Scientist: The target is the HRDC domain-containing protein of Lactococcus formosensis, possibly just one domain of it: MNRGLLKMRRLSGGCFAFGLSGDGLAHLLNPKPLLAQPPEFSRADILRFEQELTLFEQLRVWRSHATRRLRERYLGLQVFEVATNFILKRIAHERPHTMEDLDDYGLSEEVLKNYGKEILELIHEAD

The starting binder is a nanobody, numbered sequentially rather than by an antibody scheme: DVQLQASGGGSVQAGGSLRLSCVASQNIANIFRLGWYRQVPGSQRERVALILGDVPFYAGSVEGRFTISRDNAKNSIYLQMNNLKPEDSAVYYCRAADGNTYWGQGTQVTVSS

Co-folded model of the target and the binder:
Amino acid sequence: MNRGLLKMRRLSGGCFAFGLSGDGLAHLLNPKPLLAQPPEFSRADILRFEQELTLFEQLRVWRSHATRRLRERYLGLQVFEVATNFILKRIAHERPHTMEDLDDYGLSEEVLKNYGKEILELIHEAD
Amino acid sequence: DVQLQASGGGSVQAGGSLRLSCVASQNIANIFRLGWYRQVPGSQRERVALILGDVPFYAGSVEGRFTISRDNAKNSIYLQMNNLKPEDSAVYYCRAADGNTYWGQGTQVTVSS
């Protein structure tokens, strides 16, 4: 087994279940076609996948934090009402770098006003 | 505006331990992002450890050796550094970020072989 392709960080909060959905990791778990070899991933590709998974975990931690703070005003608020996993995965992959870019992801005005800078800081630190 | 004061640096032999402290001038309980960074002269400042709420994240070079923590009652951030190596020698800076960014003044860590 290639150690570089299987080296994933163990992150809190069940990150592994989501991390296996990436094309690069899925290729490691699938039987190889008889007549073709899967493409080799460069170390840069592996690093980018690891950074994306890390950012997604950090965004999930942020979402839990933001949800707890917002529950002071919105009783019974659920984490997916702040941001769905789909939105967070898109952010982790595409890494919007400005508030204007971030506005296109379907976050509410309340979330953007109160937490947009925090999200952008997580993204900038991931680069 | 938050003032951060870092302390606890010093000289230690390789394999030794140090604990850095960073005291904030104001309440940090609502500050989501706290961290420790380090800089060697002539290099860019690098992230060593980050704590988001109560969830820590570490640079690969220090994982398993360093532990970040926060004590909201004392408005303090800590970095426990174990099994120190000469390449850990740097000025260490604490950081708090809540949409605005605040930096400590730094504390020198020197690890001799």

Where do they meet?

Colleague: On the target's helices. The nanobody's F32, L52, V55 and F57 cover a patch that includes target residues Q58, V61, W62, H65 and L122, while its R33, Y37, R47 and R95 gather around target E125. All structures and outcomes here are computed predictions, not measurements.

Scientist: The first mutant combines R33N, G99R and T101R. R33 in CDR1 forms a salt bridge with target E125, while G99 and T101 in CDR3 graze target E121.

Colleague: Predicted affinity rises, making this the current lead. N33 hydrogen-bonds to E125, R99 brushes target K117, and R101 gains a salt bridge to E121 and a hydrogen bond to target H124. No single edit can take the credit.

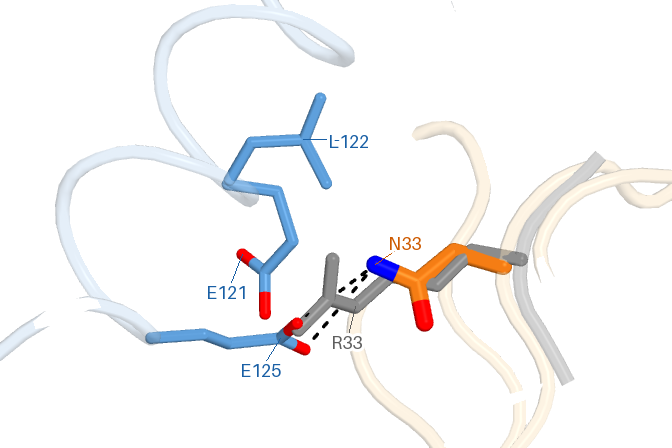
R33N beside target E121, L122 and E125, with the old side chain gray, the new one orange and the target blue. In every panel, a dashed line is a polar contact in that particular model; only those that persist from model to model count as bonds in the text.

Scientist: What about L50F? This CDR2 leucine only skims target Q58 and E125.

Colleague: It is predicted to be damaging. The ring packs against Q58, but the binder's R101 loses its packing on E121. The extra bulk may shift the fit.

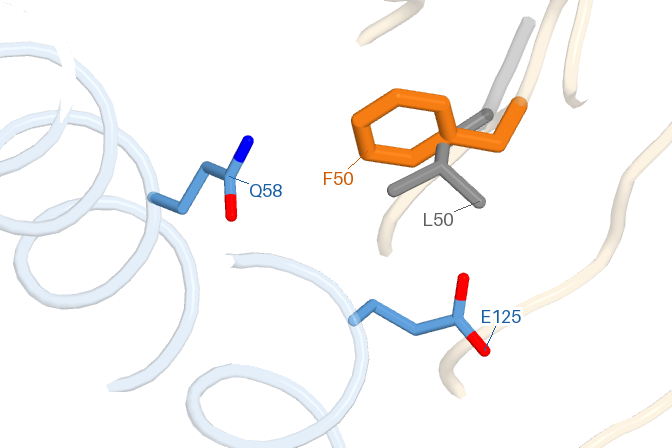
L50F with target Q58 and E125.

Scientist: And F32V? That CDR1 ring rests against target V61, W62, H65 and E118.

Colleague: Predicted affinity falls sharply, with no reliable binding arrangement. Valine is probably too short to span that patch.

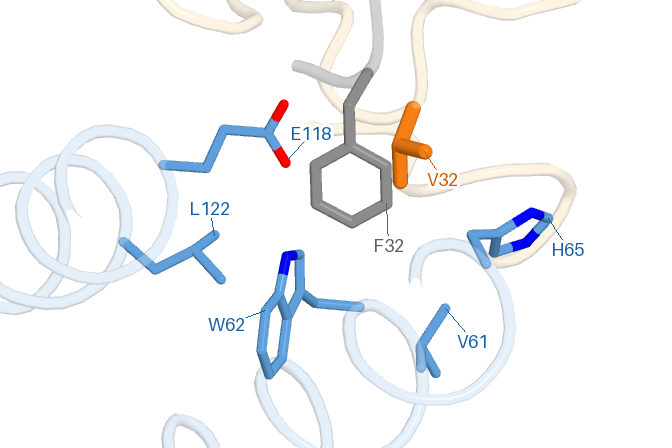
F32V with target V61, W62, H65 and E118.

Scientist: Suppose the same ring becomes isoleucine, F32I?

Colleague: Predicted affinity falls. I32 lies against target H65 and R69, away from W62, and the binder's F57 loses V61. Greasiness alone apparently cannot replace a flat ring.

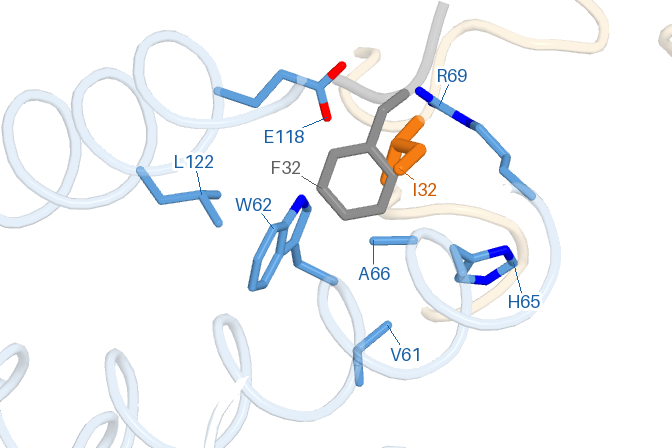
F32I with target V61, W62, H65 and R69.

Scientist: Now F32I comes with N30T and R101K. N30 in CDR1 has a backbone hydrogen bond to target R69, and R101 holds E121 and H124.

Colleague: The predicted damage is severe, and the complex is uncertain. Since F32I alone costs less, one or both companion edits probably add harm.

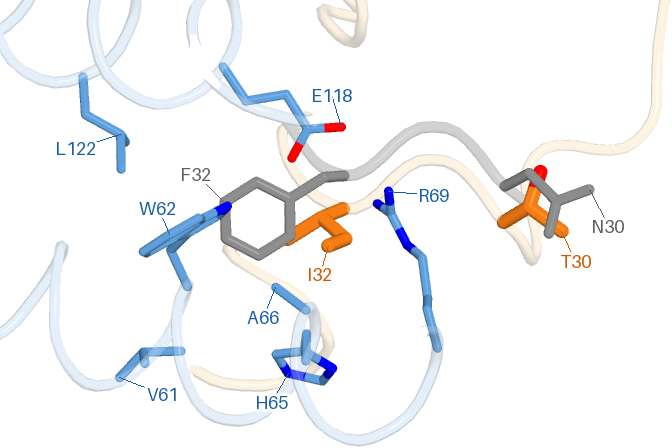
F32I and N30T with target W62, H65 and R69.

Scientist: How does F32P fare, putting proline where the ring meets V61 and W62?

Colleague: It is predicted to be highly damaging, leaving no trustworthy placement. Proline lacks the ring's reach and may also distort the loop.

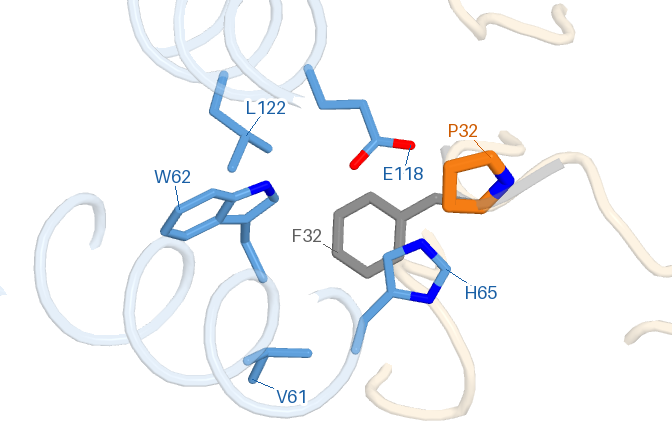
F32P, laid onto the earlier design's pose, with target V61, W62 and H65.

Scientist: Take L52F, A97G and R101K together. L52 in CDR2 packs against target Q58 and L122, while A97 and R101 in CDR3 lean on E121.

Colleague: Predicted affinity drops steeply, and no convincing complex emerges. Crowding at 52 or lost packing at 97 could contribute, but the edits cannot be separated.

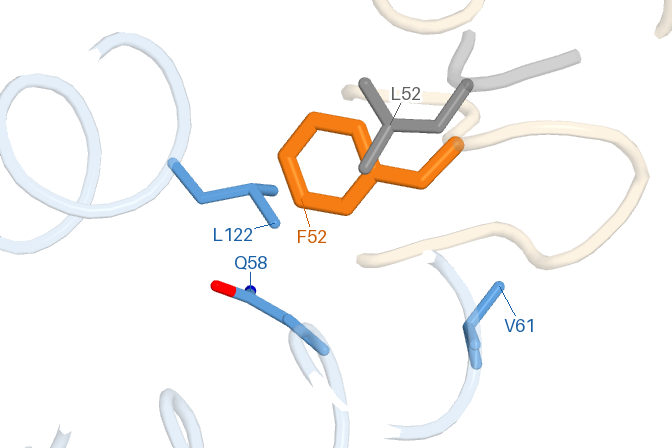
L52F with target Q58, V61 and L122.

Scientist: What of A29G, where the CDR1 alanine has no steady target contact?

Colleague: It is predicted to be tolerated, and the current lead stays. Glycine makes no lasting contact either, so the methyl group seems dispensable.

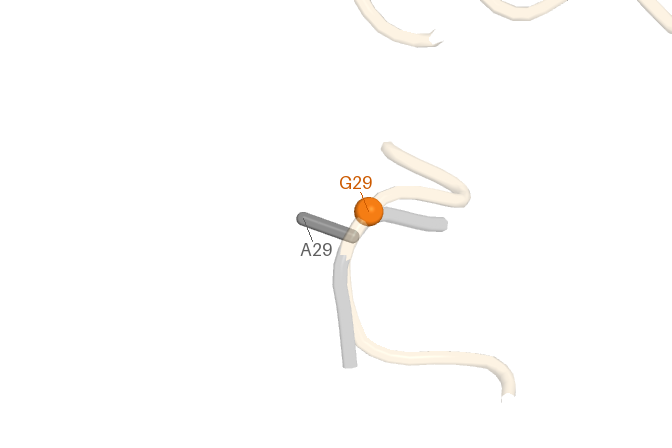
A29G, with no target residue close enough to draw.

Scientist: L52Q changes the leucine against Q58 and L122 on its own. What happens?

Colleague: A large fall in predicted affinity, without a dependable pose. A polar amide is probably a poor partner for the target's nonpolar L122.

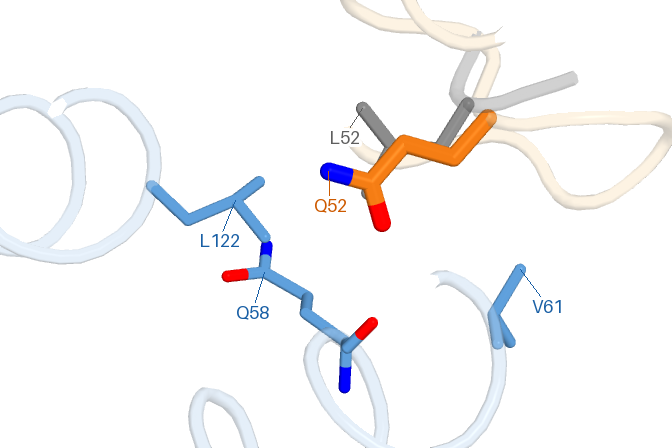
L52Q with target Q58, V61 and L122.

Scientist: Another mutant has L50I, F57V and R99E. F57 in CDR2 covers target E57, Q58 and V61, while L50 grazes Q58 and E125, and R99 grazes K117.

Colleague: The combination is predicted to be very damaging, and the binder finds no clear position. Losing the ring is a plausible cause, though this mutant cannot show that.

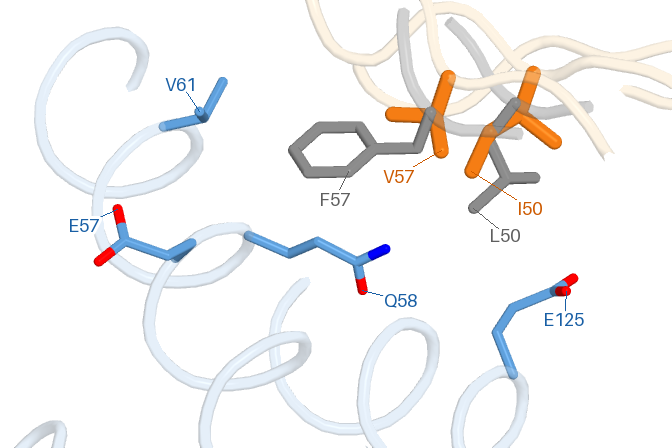
F57V and L50I with target E57, Q58, V61 and E125.

Scientist: And R101N, replacing the arginine that pairs with E121 and hydrogen-bonds to H124?

Colleague: Predicted affinity holds about level, so the current lead keeps arginine. N101 only brushes E121, and the binder's A97 loses its packing there. That salt bridge seems to add little, perhaps because water competes for it.

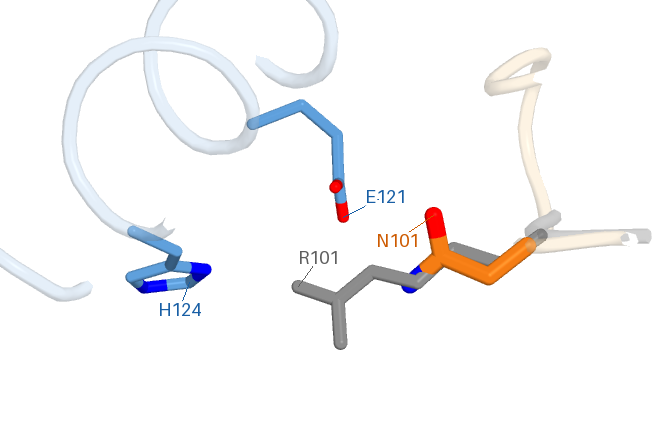
R101N with target E121 and H124.

Scientist: R99G restores the original glycine where arginine skims K117. How does it compare?

Colleague: It is predicted to be advantageous and becomes the current lead. Glycine also just skims K117, so contacts don't explain the gain. Removing a positive charge near lysine, or freeing the loop, might help.

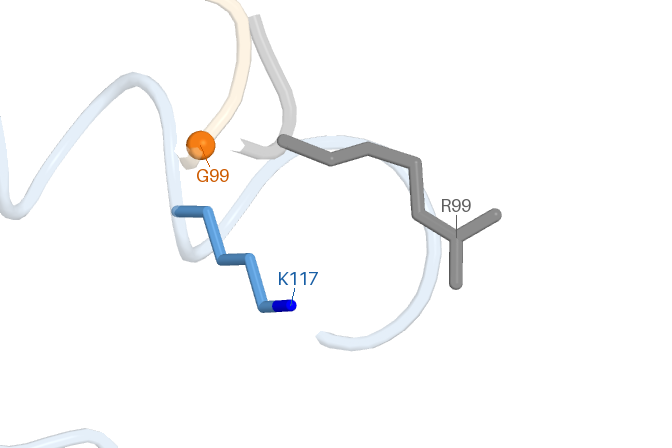
R99G with target K117.

Scientist: Consider N30Q, F32T and R101K. N30 now grazes R69, F32 fills its usual patch, and R101 pairs with E121.

Colleague: Predicted affinity falls a long way. Q30 still grazes R69 and K101 keeps the salt bridge, but T32 meets H65 and R69, abandoning V61 and W62. The framework's Y37 and R47 also lose hydrogen bonds to E125. I suspect the missing ring, though it isn't isolated here.

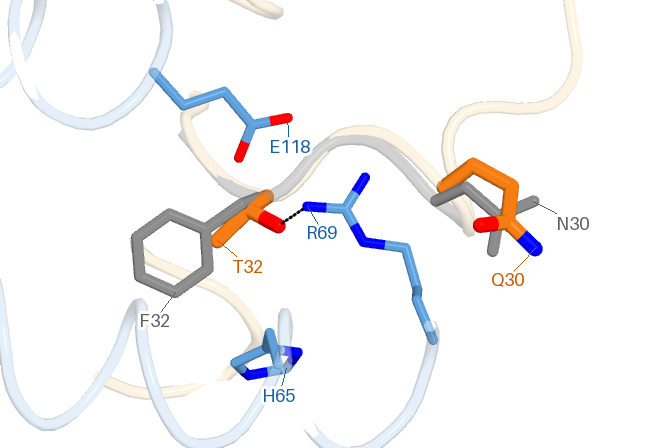
F32T and N30Q with target H65, R69 and E118, the old binder laid onto the new pose.

Scientist: What about N33L? The asparagine hydrogen-bonds to E125.

Colleague: Predicted affinity rises, and this is now the current lead. L33 packs against target E121, L122 and E125, and the neighbouring F32 gains L122. The binder's R95 and R101 lose salt bridges to E121, so covering nonpolar surface appears to be worth more here than those charge pairs.

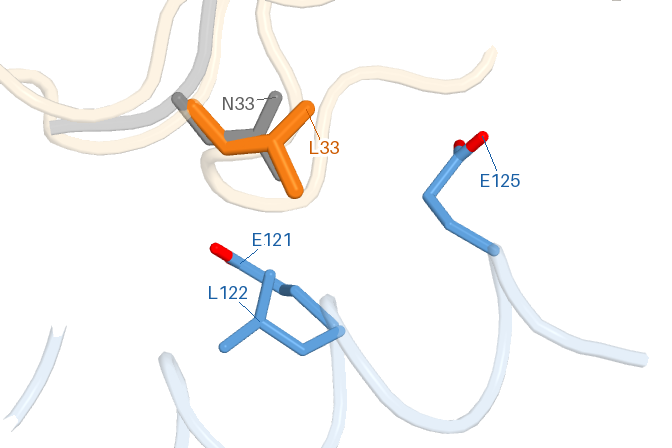
N33L with target E121, L122 and E125.

Scientist: Then F32R, F57H and R95Y together? Both rings pack around V61, and R95 in CDR3 now only brushes E125.

Colleague: They are predicted to be severely damaging, with no credible docking. Making both rings' positions more polar probably undermines the packing, but individual blame is unclear.

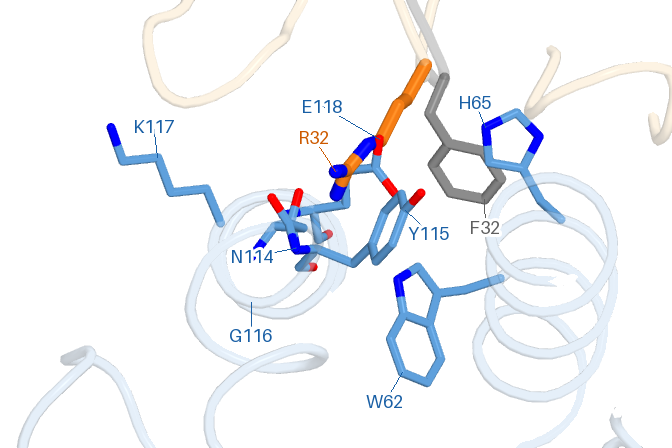
F32R, laid onto the earlier design's pose, with target W62, H65 and E118.

Scientist: F32W puts a larger aromatic where phenylalanine touches V61, W62, H65, E118 and L122. The result?

Colleague: Predicted affinity falls heavily. Tryptophan keeps those partners except L122, which hardly accounts for so large a loss. The site may fit phenylalanine's shape too closely to accept a bigger ring.

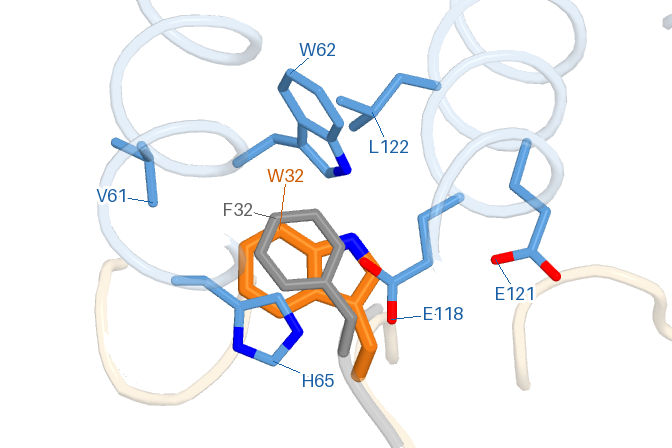
F32W with target V61, W62, H65 and L122.

Scientist: And F57L, in place of the ring over target E57, Q58 and V61?

Colleague: That is predicted to be strongly damaging. Leucine retains only Q58, suggesting that a broad ring is needed to cover this stretch of helix.

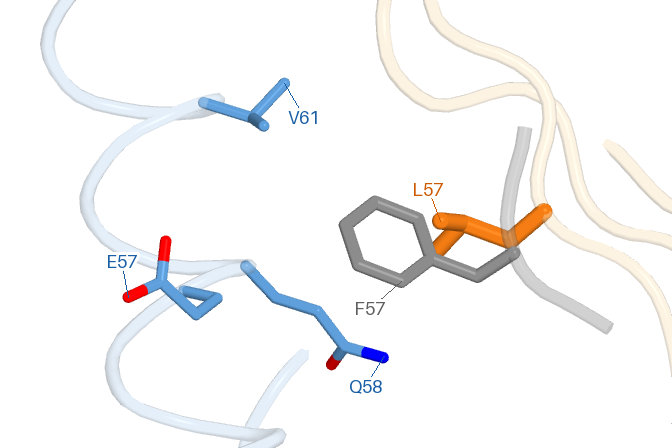
F57L with target E57, Q58 and V61.

Scientist: Which design comes out best overall?

Colleague: The N33L mutant, which differs from the start by R33L and T101R. Its predicted affinity is far higher than the starting design's, although the modelled interface is only moderately confident.

Its sequence is: DVQLQASGGGSVQAGGSLRLSCVASQNIANIFLLGWYRQVPGSQRERVALILGDVPFYAGSVEGRFTISRDNAKNSIYLQMNNLKPEDSAVYYCRAADGNRYWGQGTQVTVSS

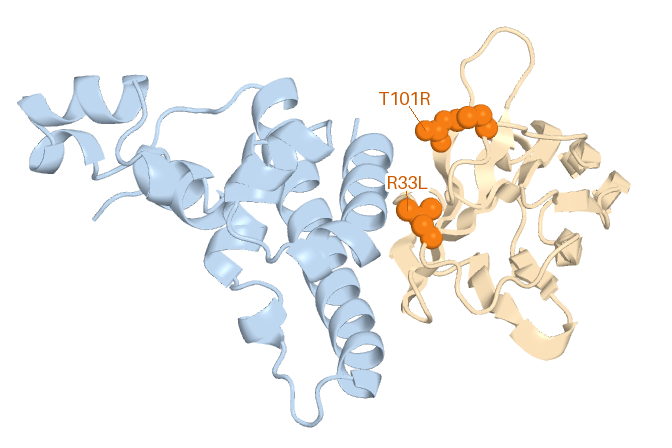
The final complex, with the target pale blue, the binder pale orange and side chains that differ from the start as orange spheres.

Scientist: So what does this target want from a binder?

Colleague: The predictions favor closely fitted nonpolar side chains: phenylalanine at 32 against target V61, W62, H65 and L122, phenylalanine at 57 across target E57, Q58 and V61, and leucines at 33 and 52 against L122. The binder's Y37 and R47 supply polar contacts to E125, though neither is tested by an edit. Glycine is preferred to arginine at 99, while 29 and 101 show some tolerance.

They argue against shrinking either ring, enlarging the one at 32, adding bulk at 50 or making 52 polar. Salt bridges to E121 appear less valuable than a snug fit over the target's nonpolar patch.